Mutating a nanobody against a Geothermobacter DUF4143 protein

The target is a DUF4143 domain-containing protein from Geothermobacter, possibly one domain of it: MDFVIENAMGELIGVEVKAAATVQGRDLRGLKRLANVAGKQFRLGVILYDGTETLPLGDRLWAAPLSSLWGG

The starting nanobody, numbered sequentially rather than by an antibody scheme, is: QVQLQESGGGSVQAGGSLKLSCAASGRTDNLLAMGWFRQAPGQDREFVATIYIGGRTYYADSVKGRFTISRDNAKNTGYLQMNSLKPEDTAVYYCAASDSLTKDPGKNYNYWGQGTQVTVSS

Predicted complex (target, then binder):
Amino acid sequence: MDFVIENAMGELIGVEVKAAATVQGRDLRGLKRLANVAGKQFRLGVILYDGTETLPLGDRLWAAPLSSLWGG
Amino acid sequence: QVQLQESGGGSVQAGGSLKLSCAASGRTDNLLAMGWFRQAPGQDREFVATIYIGGRTYYADSVKGRFTISRDNAKNTGYLQMNSLKPEDTAVYYCAASDSLTKDPGKNYNYWGQGTQVTVSS
Repeated sequence: MDFVIENAMGELIGVEVKAAATVQGRDLRGLKRLANVAGKQFRLGVILYDGTETLPLGDRLWAAPLSSLWGG
Repeated sequence: QVQLQESGGGSVQAGGSLKLSCAASGRTDNLLAMGWFRQAPGQDREFVATIYIGGRTYYADSVKGRFTISRDNAKNTGYLQMNSLKPEDTAVYYCAASDSLTKDPGKNYNYWGQGTQVTVSS
């Protein structure tokens, strides 16, 4: 897992970056581990990939295009 | 490390319905997609439908409006409800699963079941 972002309320957002058009289930292990450890403080997890669609992955996890970092 | 077992195939008259099931076992925690493919005698295997773990679905044009894919995450089981069946739907139907997502929902399936026969009589 590449980044953890915490807001003023102590809520955590996990970010994983993958420079590929393919997301693999194993790529989510770090985000899932953060969610398990952080419990209720876990807000959401995002894997950023080289694709075009934003896809829900369940359990507050999302796959989103790397272009999302630039407003889209 | 993932085993898929299809069930629910059989024979039905045109216009009828069948519901296929695909039970996944083993290391299912990395699976991101489950789908259905079919192969008629003398033809290439063709994509039918897929459901991603978050609920997004995709269908081949030939089955849109007639088939519905779903899954029960608690049971690691996917389903294909097939309505308004036609003789052209006669095929062996394969359950497939993937531990990866790509932009093409008909590709990159790592795990396959053995298939279940669906026969639609005119």

All structures and binding effects here are model predictions, and experiments might show otherwise.

The mutant combining Asp99 to His and Leu101 to His probably binds worse than the starting design. These binder residues in CDR3 originally form backbone-to-backbone hydrogen bonds with the target's Gly25 and Val23, respectively. The mutant has no reliable modelled placement, and neither histidine can be singled out as the cause.

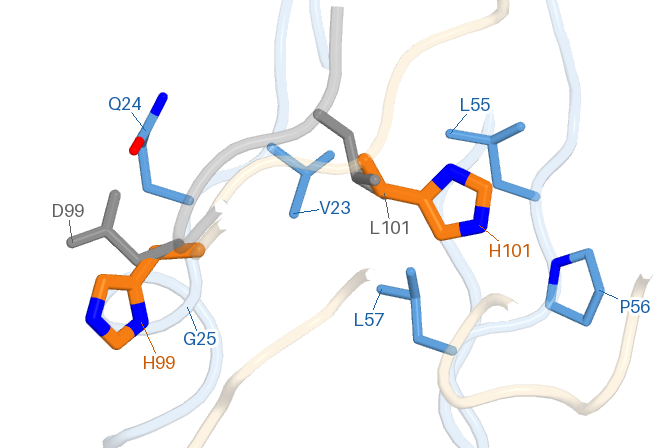
Asp99 to His and Leu101 to His near target Val23, Gly25 and Leu55, with old side chains gray, new ones orange and target residues blue. Here and below, any dashes link polar atoms that lie close in one sampled model; some don't hold up in repeat predictions, and the text doesn't count them.

Gly54 to Ile, in CDR2, is judged against the starting design, and its predicted binding is weaker. The glycine just grazes the target strand at Pro56, Leu57 and Gly58, while the mutant cannot be placed with confidence. A branched side chain may lack room here, or the loop may need glycine's backbone freedom.

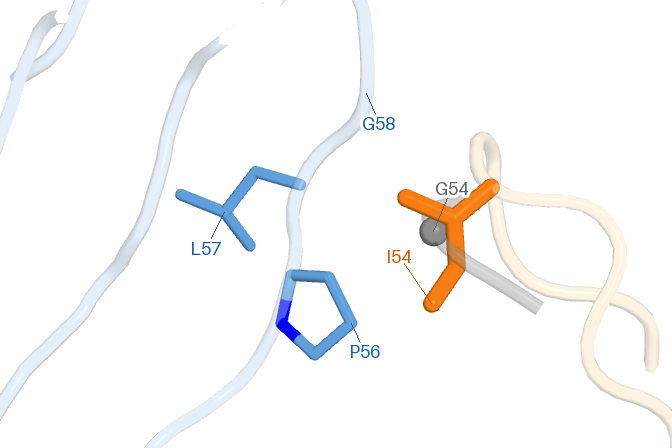
Gly54 to Ile beside target Pro56, Leu57 and Gly58.

Thr102 to Gly is an improvement in predicted binding, and this mutant becomes the current lead. The threonine rests against the target's Thr22, whereas glycine only brushes Ala21 and Thr22. A hydrogen bond from the backbone at binder Asp29 to target Lys32 also disappears. These losses do not explain the gain, though glycine may let CDR3 settle with less strain.

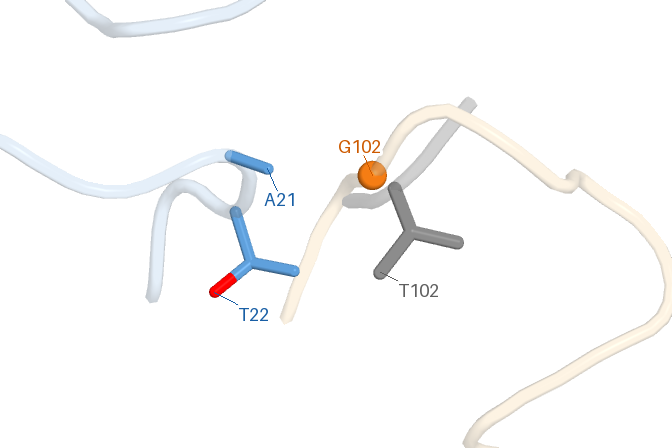
Thr102 to Gly beside target Ala21 and Thr22.

Leu101 to Ile makes the binder hold the target much better in the model, and joins Gly102 in the current lead. Both residues make the same backbone hydrogen bond with the target's Val23. Isoleucine branches closer to the main chain and favors an extended conformation, so it may steady this pairing.

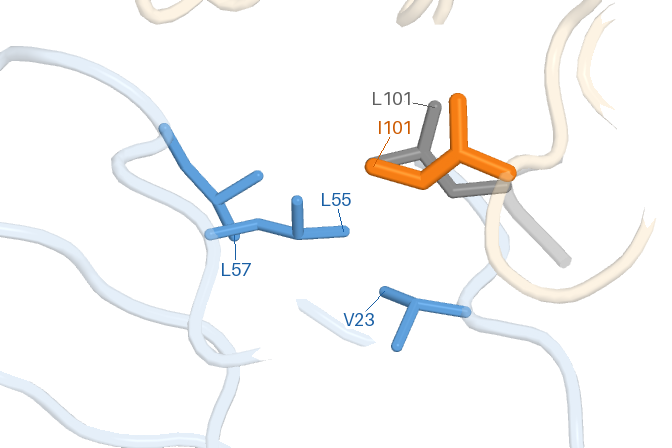
Leu101 to Ile near target Val23, Leu55 and Leu57.

For Ser100 to His, predicted binding is far lower than for the current lead. Serine and histidine both lie against Gln24 in a target loop, so the contacts leave the drop unexplained. The rigid ring may fit awkwardly between the binder's backbone hydrogen bonds at positions 99 and 101.

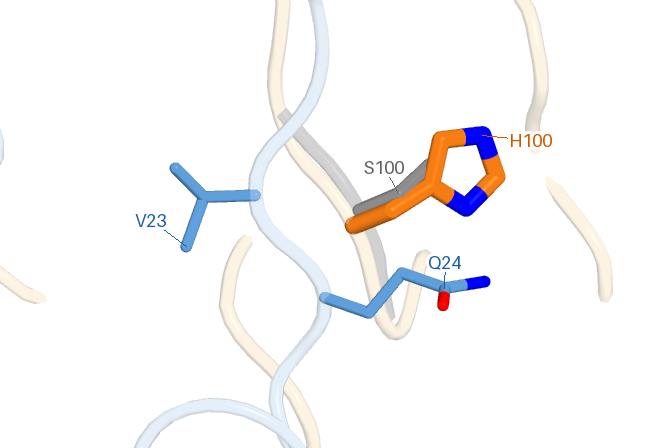
Ser100 to His beside target Val23 and Gln24.

With Gly54 to Pro and Ser100 to Thr, computed binding is greatly diminished. The glycine's light touch on target residues Pro56 to Gly58 and the serine's contact with Gln24 give way to an uncertain placement. Proline restricts the backbone and could distort CDR2, but the threonine may also contribute.

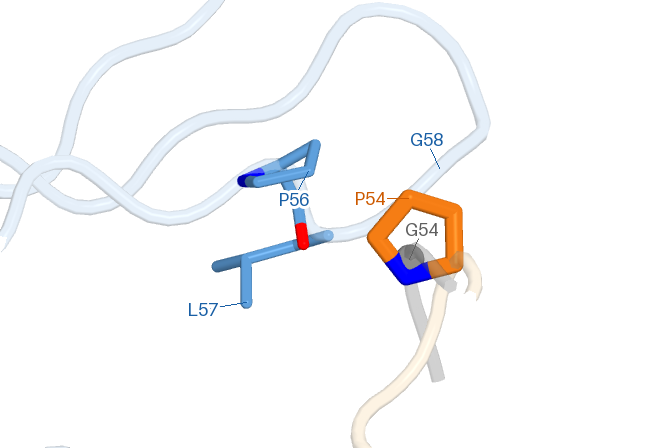
Gly54 to Pro near target Pro56, Leu57 and Gly58, with the mutant laid onto the earlier design's pose.

The Ser100 to Met mutant probably binds about as well as the current lead, which stays unchanged. Methionine keeps the contact with target Gln24 and also reaches Thr22, without evident benefit. Size alone therefore seems not to be histidine's problem, since a long, flexible side chain is accommodated.

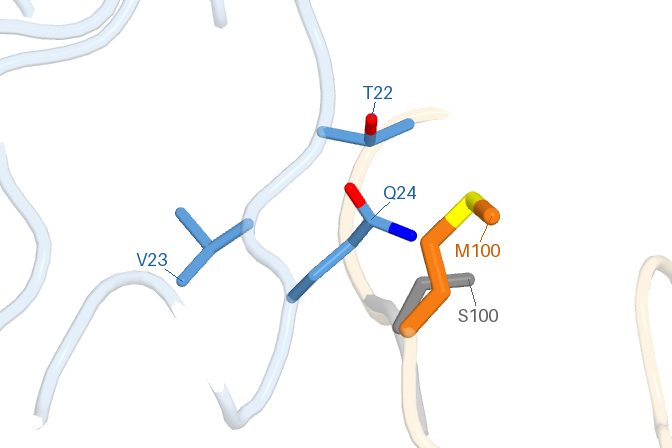
Ser100 to Met beside target Thr22, Val23 and Gln24.

Tyr52 to Trp with Gly102 to Leu is compared with the current lead, and its predicted binding is much worse. The binder's Tyr52 had leaned on target Leu55, and Gly102 had skimmed Ala21, Thr22, Tyr49 and Glu53. No dependable binding arrangement emerges for the mutant. Both mutations add bulk, and either could crowd the interface.

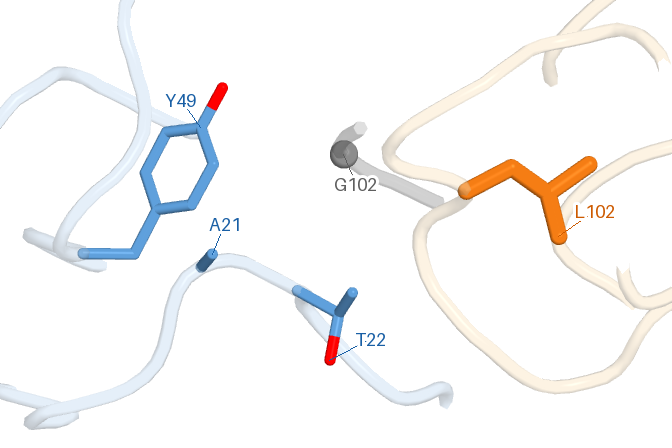
Gly102 to Leu near target Ala21, Thr22 and Tyr49, with the mutant laid onto the earlier design's pose.

Ile101 to Tyr is a large step backward in predicted binding. Tyrosine retains the backbone bond to target Val23 and adds packing against Tyr49 and Leu55. More contact need not mean a better fit: the ring may reach these strand residues at the cost of straining the loop.

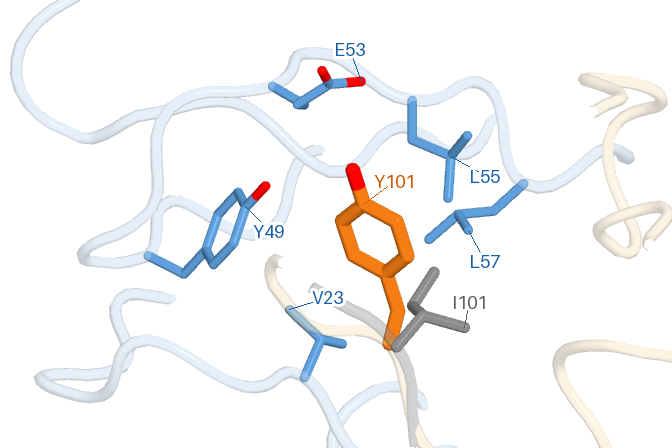
Ile101 to Tyr among target Val23, Tyr49, Glu53 and Leu55.

Ile101 to Trp is expected to make the binder hold the target far less well. Where isoleucine pairs its backbone with target Val23, tryptophan yields no trustworthy placement. Taken with tyrosine, this suggests that the site suits a compact aliphatic group better than an aromatic one.

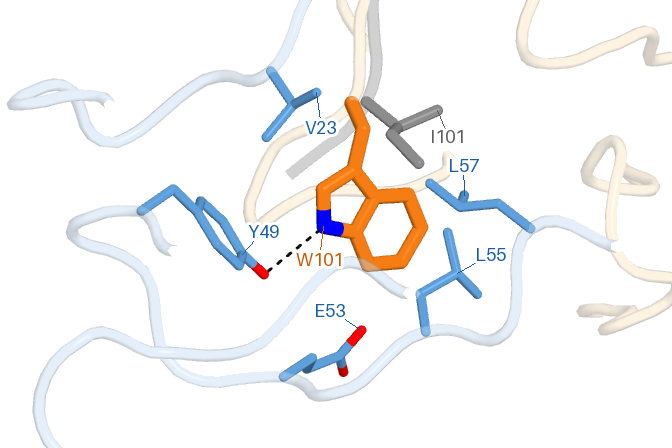
Ile101 to Trp among target Val23, Tyr49, Leu55 and Leu57.

For Ile101 to Arg, modelled binding is much lower. Isoleucine's backbone pairing with target Val23 again gives way to an uncertain arrangement. A long, charged side chain is plausibly a poor match for the hydrophobic surface of the target's Val23, Leu55 and Leu57.

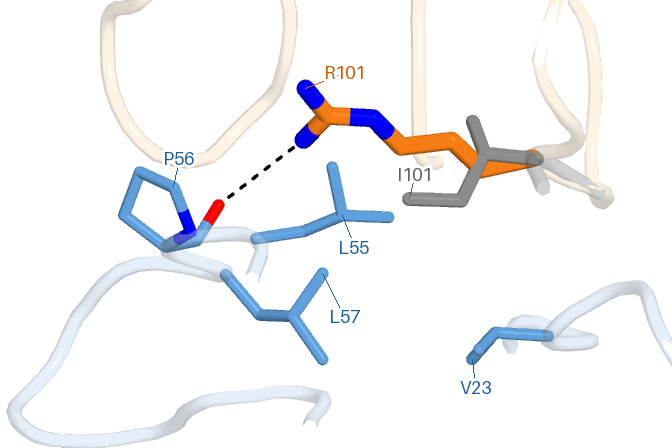
Ile101 to Arg near target Val23, Leu55 and Leu57.

With Arg56 to Tyr, in CDR2, predicted binding is sharply diminished. The arginine forms a salt bridge with target Glu53, donates a hydrogen bond to the backbone of Thr54 and lies against Leu55. The mutant cannot be positioned reliably, probably because a neutral ring cannot supply this combination of charge, reach and hydrogen bonding.

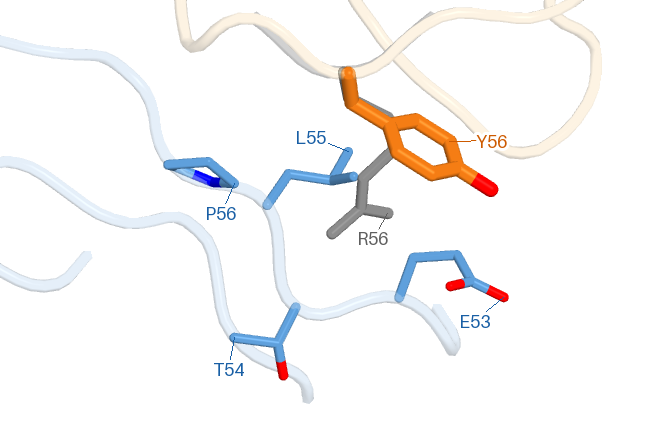
Arg56 to Tyr beside target Glu53, Thr54 and Leu55.

The mutant pairing Ile101 to Tyr with Lys103 to Asn probably binds far worse than the current lead. Tyrosine keeps the backbone bond to target Val23, packs against Tyr49 and Leu55, and now hydrogen bonds to Glu53. Position 103 exchanges contact with target Ala21 for a hydrogen bond to Thr52. These additions do not rescue the tyrosine, and asparagine's own effect remains unknown.

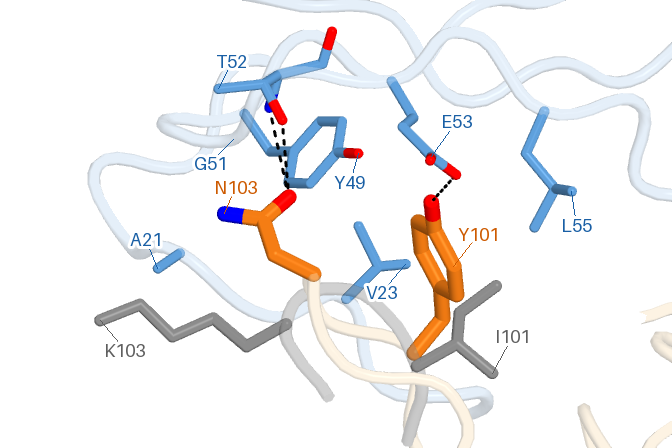
Ile101 to Tyr and Lys103 to Asn near target Ala21, Val23, Tyr49, Thr52, Glu53 and Leu55.

Tyr52 to Phe is weighed against the current lead, and its predicted binding is far weaker. Both rings rest on the target's Leu55. The lost hydroxyl evidently matters in the model, but the contacts do not reveal why.

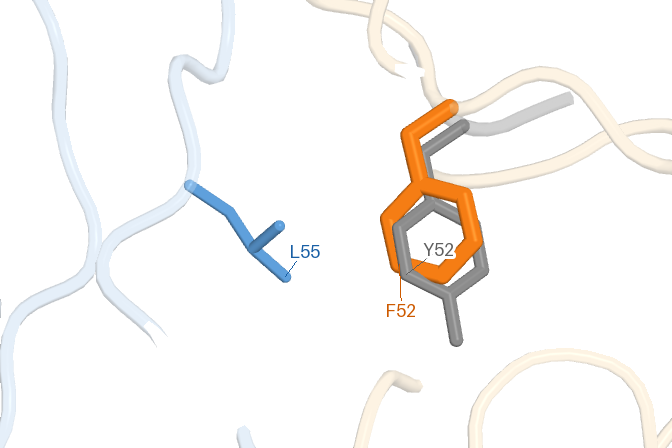
Tyr52 to Phe beside target Leu55.

Tyr58 to His with Pro105 to Gly is a major setback in computed binding. The binder's Tyr58 hydrogen bonds to and packs against target Glu53, which the shorter histidine hardly reaches. Position 105 has no lasting target contact in either form, while binder Lys103 gains a backbone bond with target Ala21. The lost hold on Glu53 may be responsible, as may a more flexible CDR3.

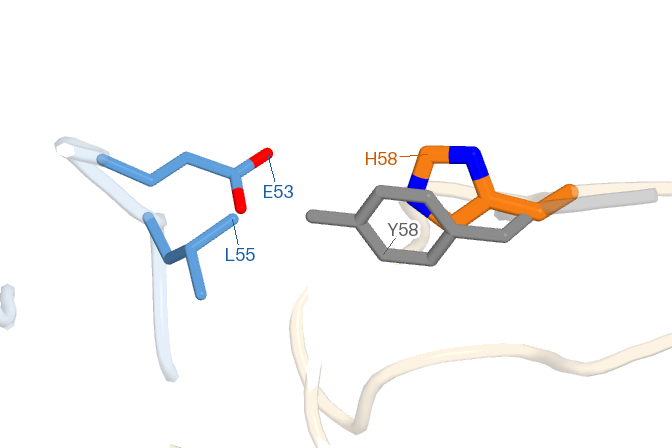
Tyr58 to His near target Glu53 and Leu55.

Tyr58 to Arg makes the binder much weaker in the prediction. Arginine replaces the tyrosine's hydrogen bond and packing at target Glu53 with a salt bridge, but binder Arg56 loses its own bridge to that glutamate. The two arginines appear to compete for one carboxylate, which an arginine and a neutral tyrosine can share.

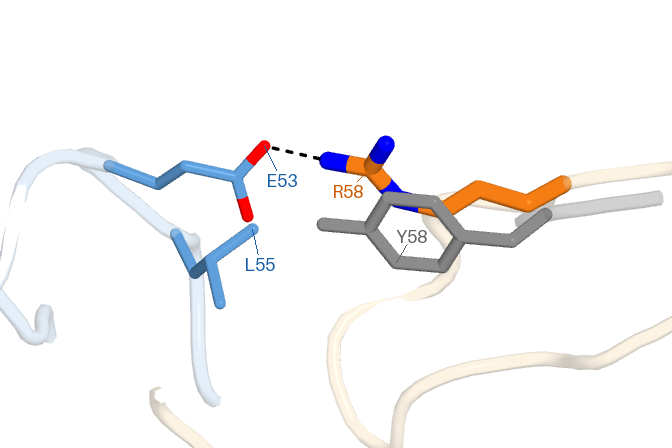
Tyr58 to Arg near target Glu53 and Leu55.

For Asn30 to Asp with Asp99 to Glu, predicted binding is higher, and both mutations enter the current lead. In CDR1, Asp30 keeps the contact with target Gly25 and adds a salt bridge to Arg29 on the same helix. Glu99 preserves the backbone bond to Gly25, and binder Ser100 shifts from packing against target Gln24 to hydrogen bonding with it. The new charge pair is an attractive explanation, but neither mutation is tested alone.

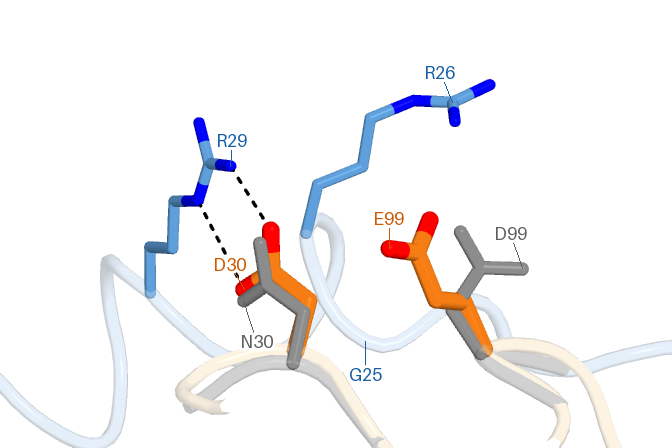
Asn30 to Asp and Asp99 to Glu near target Gly25, Arg26 and Arg29.

With Tyr58 to Phe and Gly102 to Ser, modelled binding is diminished. Phenylalanine lacks the hydroxyl that bonds to target Glu53 and keeps no stable contact. Serine packs against target Thr22, which glycine only brushed along with Ala21 and Tyr49. Hydrogen bonds from binder Arg56 to the target's Thr54 backbone and from binder Ser100 to target Gln24 also vanish. Either mutation could account for the decline.

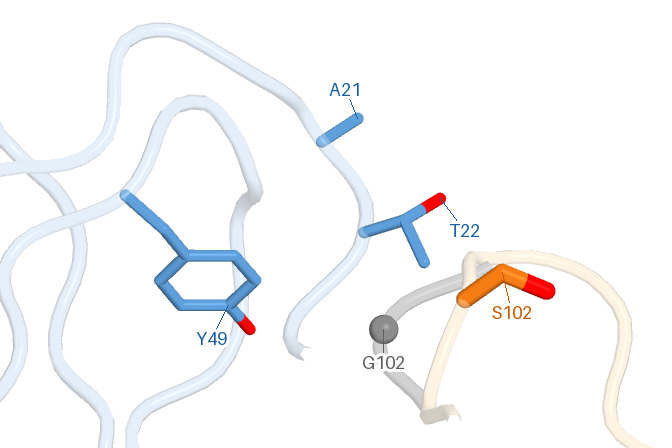
Gly102 to Ser near target Ala21, Thr22 and Tyr49.

The best design overall carries Asn30 to Asp, Asp99 to Glu, Leu101 to Ile and Thr102 to Gly. It is predicted to bind far better than the starting nanobody, with moderate confidence in the modelled interface.

Its sequence is: QVQLQESGGGSVQAGGSLKLSCAASGRTDDLLAMGWFRQAPGQDREFVATIYIGGRTYYADSVKGRFTISRDNAKNTGYLQMNSLKPEDTAVYYCAASESIGKDPGKNYNYWGQGTQVTVSS

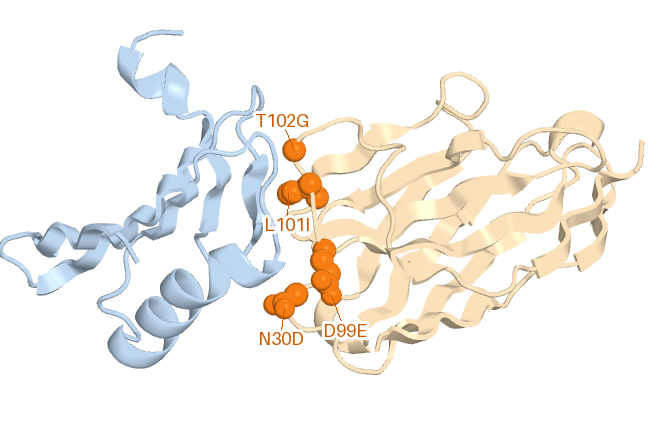
The final complex, with the target pale blue, the binder pale orange and side chains that differ from the start as orange spheres.

The predictions favor a binder whose CDR3 backbone pairs with target Val23 and Gly25 through positions 101 and 99. Position 101 does best with isoleucine, which in the final model also touches target Leu55; aromatic or charged replacements fare poorly. Glycine is preferred at 102, and serine or methionine, rather than histidine, at 100.

In CDR2, the predictions favor Arg56 and Tyr58 sharing target Glu53, Tyr52 with its hydroxyl intact against target Leu55, and glycine at 54. In CDR1, an acidic residue at 30 complements target Arg29, though its support comes only in combination with Glu99. Binder Leu32, Ile53 and Lys103 supply further packing but are never varied on their own. The changes to avoid are added bulk at 54 or 101, a second arginine competing for target Glu53, and removal of the polar groups at 52, 56 and 58.